# Designing a minibinder against a FeoA-like domain

The target is the ferrous iron transporter FeoA-like domain-containing protein from Spiroplasma.

Target sequence: MLGKEYCGKKVTVVRINPLIENEFLHKIHQIGIYPQQEIEVIKYQNKILHIKVNNIEYAINIDQAKYIEVRYVVS

Starting minibinder: QSPKMRILLFIPEKKGKGRFFMAEYDKKKKIYEIEYKDKKGKKRIVRKKASLKEFKKASKKIAKENGFEWNEALDDFINN

Backbone model:
């Protein structure tokens, strides 16, 4: 799941957990988080995850990140 | 370097009635848009031409007024 273990790395979205609420699925979709989307994980501080998606920076609370299943981008 | 920054917060509520807070600042246009679901479940949008400092102040105020947690990590995110 997307989280602090990926700080300093790039990941690819595998799937969005189907237990996510529809309103949040819409918001995750709106910010460009879909299966196959690449996410750069920048840092984690006090339950806030800082990520970059399509050159746009996001701060999200960590509770949201648990619905985003990811995999390392292999270099 | 990024032309925009966005904050997305979520508060779970009963029976999937979770509330969201999404604040966006466009660094080039110097416009913010803050979209959130208030405590009554009504969707609200505030849009204003403003400095980054004003964006932080407005985002923090609206978030706290509507029960969203605001901490130093968000202040640091905006200031970076």
């Amino acid at each position: 799941m997307l989280g602090k273990e990926y700080c300093g790395k790039k990941v690819t979205v595998v799937r969005i957990n189907p237990l996510i609420e529809n309103e949040f699925l819409h918001k995750i979709h709106q910010i460009g988080i879909y299966p196959q989307q690449e996410i750069e994980v920048i840092k984690y501080q006090n339950k806030i995850l800082h990520i970059k998606v399509n050159n746009i920076e996001y701060a999200i609370n960590i509770d949201q990140a648990k619905y985003i299943e990811v995999r390392y981008v292999v270099s | 370097q990024s032309p925009k920054m966005r904050i997305l917060l979520f508060i779970p509520e009963k029976k999937g009635k979770g509330r969201f807070f999404m604040a966006e600042y466009d660094k080039k246009k110097k416009i913010y848009e803050i979209e959130y679901k208030d405590k009554k479940g009504k969707k609200r949008i505030v849009r204003k031409k403003a400095s980054l400092k004003e964006f932080k102040k407005a985002s923090k105020k609206i978030a706290k007024e509507n029960g969203f947690e605001w901490n130093e990590a968000l202040d640091d995110f905006i200031n970076n």

All structures and changes in binding described here come from computation, not from measurement.

## The strands and the approach to helix 2

Design 1 combines I11E, F20N, N71Y and A73S, and seems to enhance predicted affinity. In the loop before the binder's helix 2, N71 hydrogen-bonds to the backbone of target N46; the longer Y71 instead lies against target K47 and I48 and bonds to target N61. Within the helix, S73 keeps alanine's contacts with target Q45 and I48 and adds hydrogen bonds to the backbone of target Q45 and N46.

On strand 2, N20 keeps phenylalanine's contact with target K27 and adds a bond to the backbone of target E23. Position 11 makes no lasting contact either way. Polar groups finding partners probably explain the gain, although no single substitution can be credited. This becomes the working design.

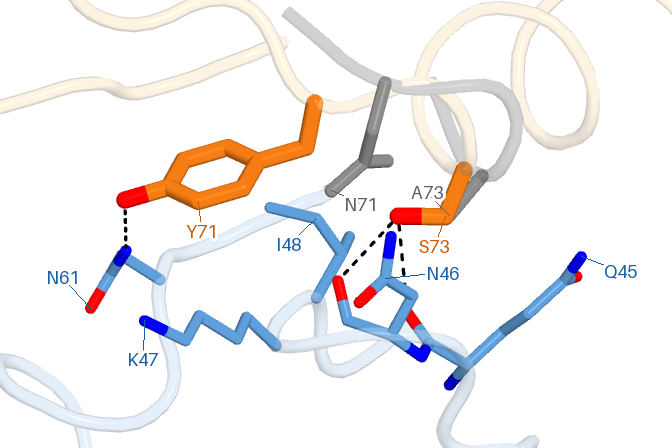
A73S and N71Y near target Q45, N46, K47, I48 and N61, with old side chains in gray, new ones in orange and target residues in blue. Here and below, any dashes link polar atoms that lie close in one sampled model; the description keeps to bonds found in a majority of the models.

Here is the prediction for design 2, with M5A, K17L, N20V and Y71Q: binding is sharply down. Valine still touches target E23 and K27, but its side chain cannot hydrogen-bond, and the link to the E23 backbone goes. Q71 stays beside target K47 and I48 while bonding to N46 instead of N61. Positions 5 and 17 contribute little contact before or after, so undoing the bonds gained in design 1 is a plausible cause. The working design stays.

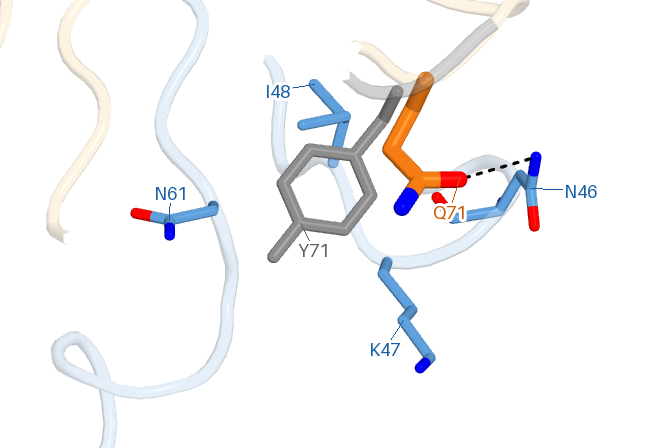
Y71Q with target N46, K47, I48 and N61.

Design 3, with P3D, P12D, K17Y and L74M, is expected to be very detrimental to binding relative to the working design. In helix 2, methionine extends leucine's contact with target I48 to A59, but binder Y71 loses its bond to target N61. The other substitutions lie in loops that hardly reach the target. Replacing the prolines may loosen those loops, and none of these changes is kept.

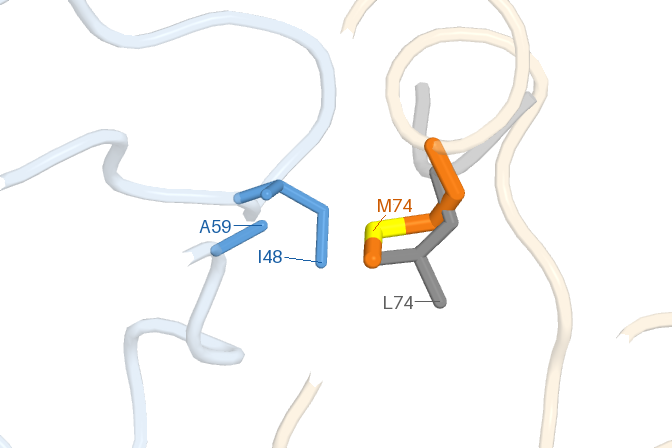
L74M beside target I48 and A59.

## Strand 1 and helix 2

Design 4, the M5H and I7V variant, shows much weaker predicted binding. These strand 1 positions only graze target E57 and A59, respectively, before and after. Their neighbors suffer, however: binder R6 leaves target I56, and binder L8 leaves target K27. Since this strand pairs with the target's backbone, a small shift could matter widely. The variant is dropped.

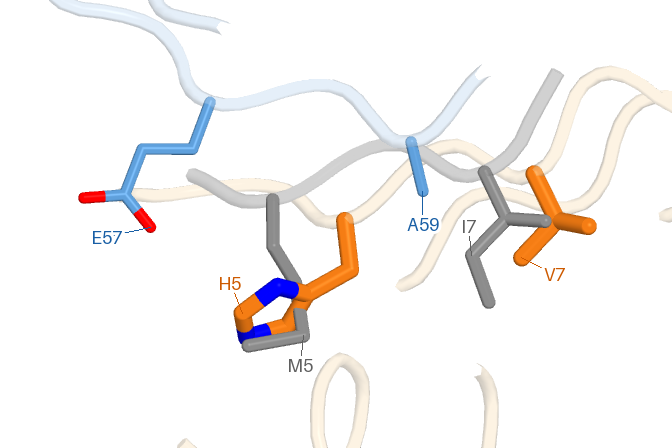
I7V and M5H with target E57 and A59.

M5F alone, in design 5, seems to diminish predicted affinity greatly. The ring makes no more contact with target E57 than methionine does. Elsewhere, the hydrogen bond to target N61 passes from binder Y71 to the backbone of binder F10. That exchange may reflect a less favorable seating, but the local contacts do not explain the loss. M5 stays in the working design.

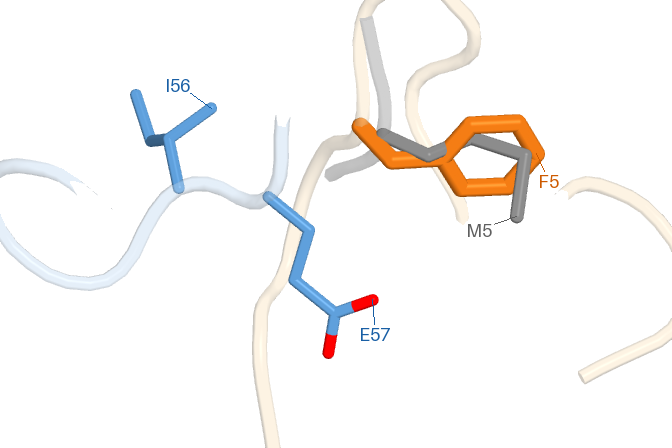
M5F near target I56 and E57.

For E72V, in design 6, the computed call is that binding is far down. E72 begins helix 2 and only brushes target N46, yet with valine there the binder cannot be placed reliably on the target. Acidic residues suit the first turn of a helix, whereas valine is hydrophobic and branches close to the backbone. The damage may therefore be to the binder's own structure, and E72 is retained.

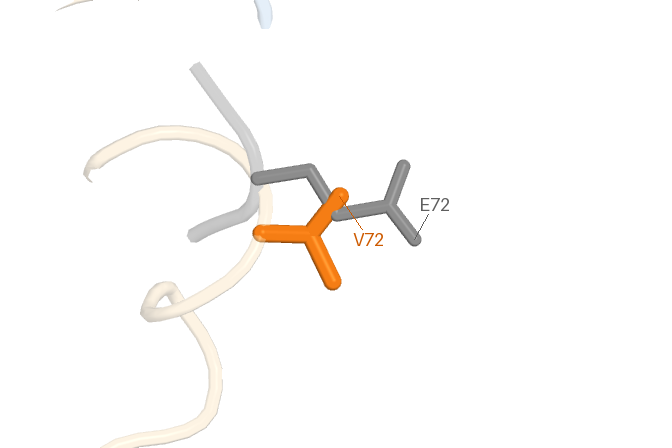
E72V, with no target residue near enough to be drawn.

Design 7 pairs E35Q with S73R and is likely, by prediction, to be highly detrimental to binding. On strand 3, E35 forms a salt bridge with target K27, which neutral glutamine cannot reproduce. Arginine puts a long, charged chain where serine fits against the backbone of target Q45 and N46. No dependable bound structure emerges, so either explanation is tentative, and the pair is set aside.

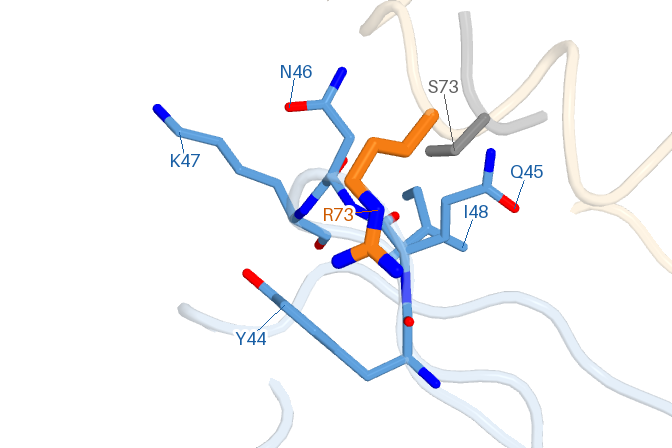
S73R, with the variant laid onto the earlier design's pose, near target Y44, Q45, N46, K47 and I48.

Design 8, carrying E35G and F77M, shows greatly reduced binding in the model. Glycine removes the salt bridge to target K27 and is also a poor strand former. In helix 2, F77 covers target H50, E57, Y58 and A59; methionine keeps H50 but shifts toward target K43 and I48. A flexible chain probably covers this sheet surface less well than a flat ring, though the two effects cannot be separated. Neither is adopted.

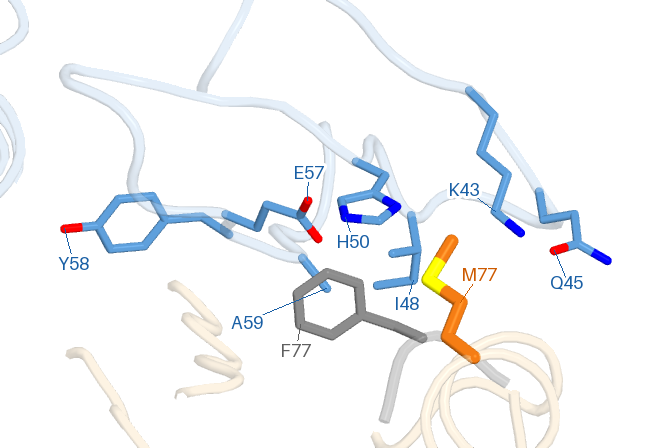
F77M among target K43, Q45, I48, H50, E57, Y58 and A59.

K4S, in design 9, seems to cut predicted affinity severely. Both lysine and serine at this strand 1 position make only glancing contact with target I56 and E57. Nearby, though, binder S2 loses its bond to the backbone of target N55 and its side contact with E57. Lysine may help hold the start of the strand in place, and it remains.

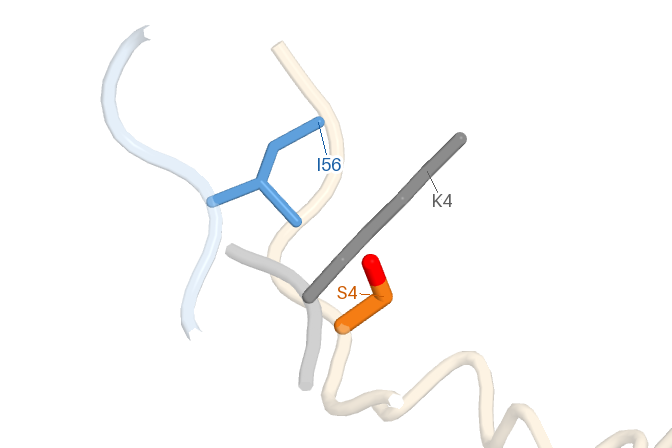
K4S next to target I56.

The prediction for design 10, with R6E, F10I, K17F and K27R in the binder, is that binding falls steeply. E6 preserves the backbone pairing with target E57 and A59 but loses arginine's hydrogen bond to target Y58 and its contact with I56. It also brings negative charge near target E57. Further along strand 1, F10 spans target E21, E23, F24 and Q64, whereas isoleucine reaches only F24. The new residues at loop positions 17 and 27 make no lasting contact, so the thinner strand 1 interface is the likelier cause. The working design is unchanged.

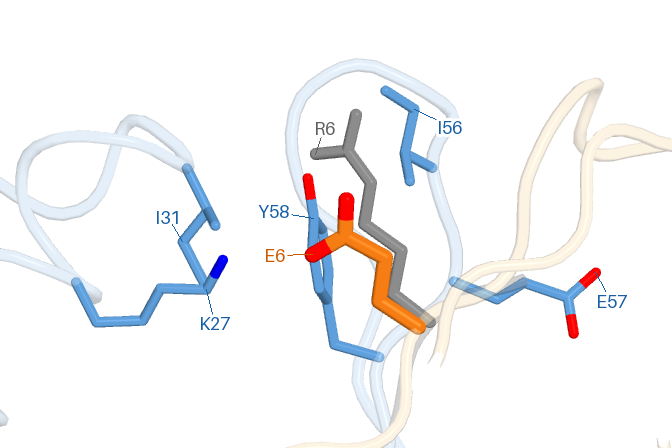
R6E with target K27, I31, I56, E57 and Y58.

Design 11 introduces E72I, which is expected to be strongly detrimental to binding. As with valine, the model finds no trustworthy placement for the binder. Glutamate's slight contact with target N46 hardly accounts for that, which supports the inference that a branched hydrophobic residue unsettles the start of helix 2. It is not kept.

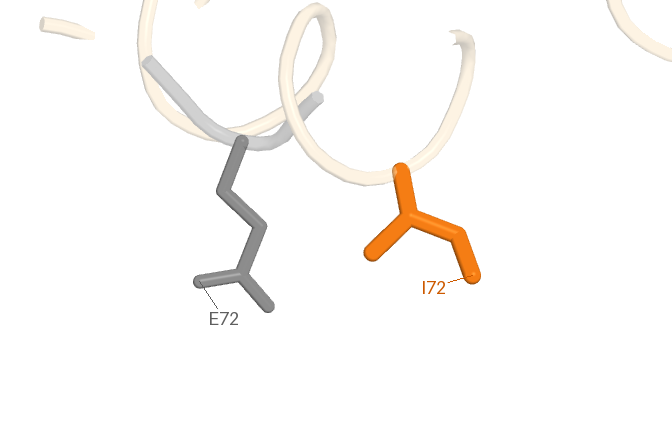
E72I, with the variant laid onto the earlier design's pose and no target residue near enough to be drawn.

## Both ends of strand 1

Design 12, the K4Y, F10Y, P12F and S73N variant, shows far poorer predicted binding. It puts large rings at positions 4 and 12, which previously only skim the target, adds a hydroxyl to the ring facing target F24, and enlarges the serine beside target Q45 and N46. The bound arrangement is too uncertain to read new contacts from, so no one substitution can be blamed. The set is discarded.

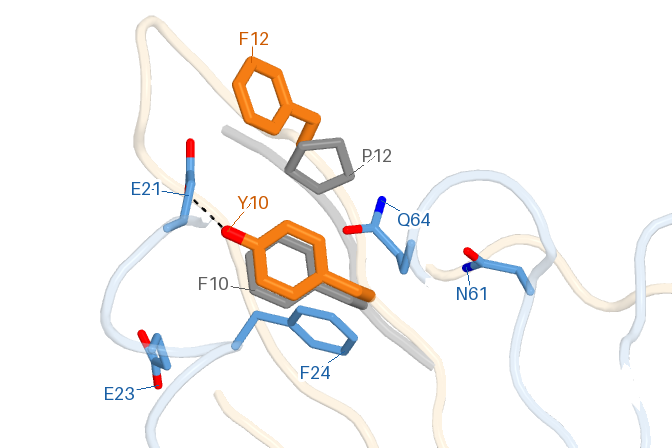
F10Y and P12F near target E21, E23, F24, N61 and Q64.

F10Y by itself, in design 13, seems to enhance predicted affinity. Tyrosine keeps phenylalanine's contacts with target E21, E23, F24 and Q64 and adds a hydrogen bond to E21, while the backbone of binder G18 gives up its own bond to that residue. A ring with a polar tip appears well suited to a patch where hydrophobic F24 sits among polar side chains. The loss in design 12 thus probably depends on its other substitutions. Design 13 becomes the working design.

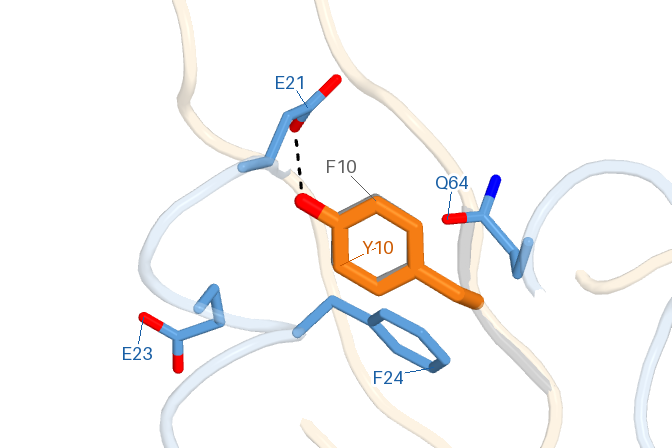
F10Y with target E21, E23, F24 and Q64.

Design 14 tries M5F on this new background, and the computed call is that binding is about flat. The ring now rests against target E57, which methionine only grazes, but binder S2 loses its bonds to the backbone of target N55 and E57. These changes may offset each other. The contrast with design 5 shows that a substitution's effect can depend on the surrounding sequence. Design 13 remains the working design.

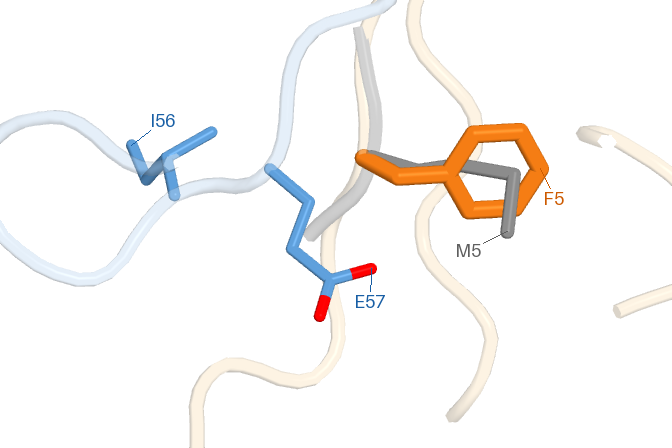
M5F beside target I56 and E57.

Design 15 joins M5F with E72D and is predicted to be beneficial for binding relative to the working design. F5 again lies against target E57, and binder S2 and K4 lose bonds to that residue's backbone. D72, like glutamate, only brushes target N46. Because E72D is all that separates this from design 14, it appears responsible for the gain, at least alongside F5. Its contacts offer no explanation, but aspartate retains the negative charge that valine and isoleucine lack and may stabilize the helix's first turn. Both substitutions enter the working design.

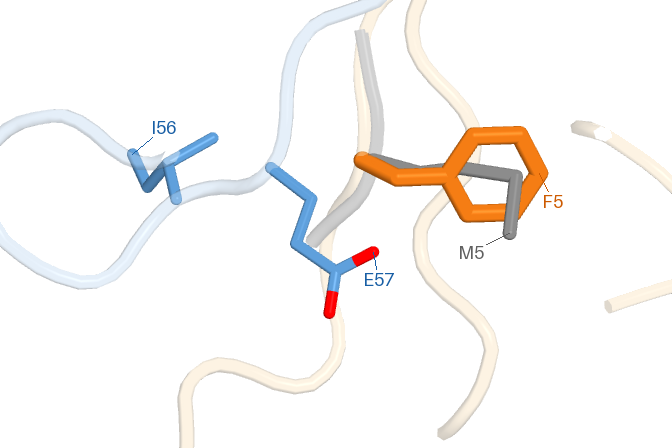
M5F with target I56 and E57.

## Around target E21 and Q45

Design 16, with G16K and S73D, shows a large drop in predicted binding, and its position on the target is unresolved. G16 sits in a loop near target E21, where glycine may permit a turn that lysine resists. Aspartate replaces serine's hydroxyl with a charged group that cannot normally donate hydrogen bonds to the backbone of target Q45 and N46. Either change could be responsible, and neither is carried forward.

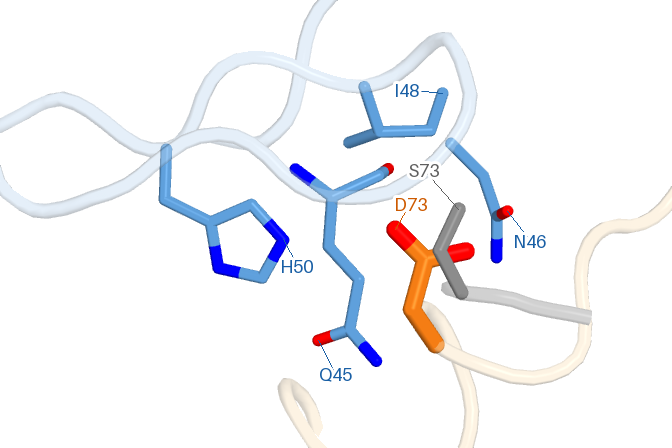
S73D near target Q45, N46, I48 and H50.

Y10F with D76L, in design 17, seems to diminish predicted affinity substantially. Phenylalanine keeps the ring contacts but loses the hydrogen bond to target E21, reversing design 13. In helix 2, D76 bonds to target Q45, whereas leucine scarcely reaches it. Binder Y71 also loses its bond to target N61. The loss of these polar links probably explains the result, and the working design stays.

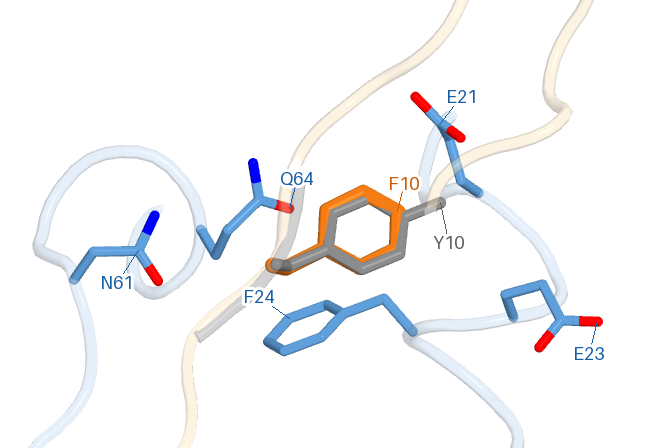
Y10F with target E21, E23, F24, N61 and Q64.

## What the target wants from a binder

Design 15 is the best overall, with a confidently modelled interface and much better predicted binding than the start. It carries M5F, F10Y, I11E, F20N, N71Y, E72D and A73S.

Final minibinder: QSPKFRILLYEPEKKGKGRNFMAEYDKKKKIYEIEYKDKKGKKRIVRKKASLKEFKKASKKIAKENGFEWYDSLDDFINN

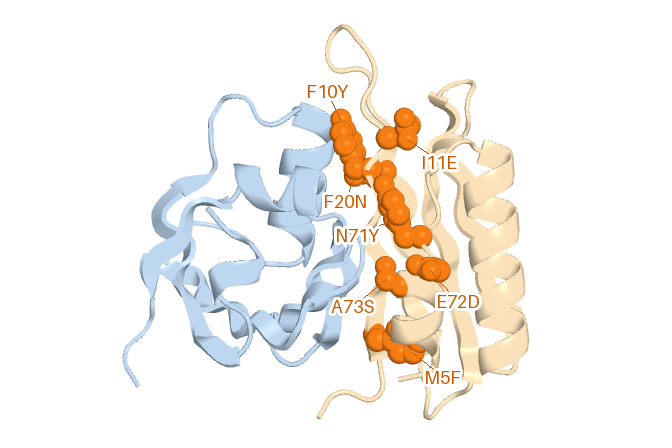
The final complex, with the target in pale blue, the binder in pale orange and side chains that differ from the start as orange spheres.

The predictions favor a binder strand that pairs with the backbone of target E57 and A59, with R6 reaching target I56 and Y58 and hydrophobic L8 against target F24, K27 and I60. Position 10 does best as tyrosine, covering target F24 while bonding to E21. Around the target's helix, binder N20 supplies a hydrogen bond, and binder E35 and K37 complement the charges of target K27 and E23.

On the target's sheet, the predictions favor aromatic Y71 and F77, hydrophobic L74, a small hydroxyl at 73 and an acidic D76 beside target Q45, although the evidence for these comes from combined substitutions. Position 72 prefers an acid despite making little contact, and F5 is tolerated only in some backgrounds.

The predictions argue against branched hydrophobic residues at 72 and serine in place of K4. Less conclusively, they disfavor larger side chains at 73, removing the charge at 35, and giving up the hydrogen bonds to target E21, Q45 and N61.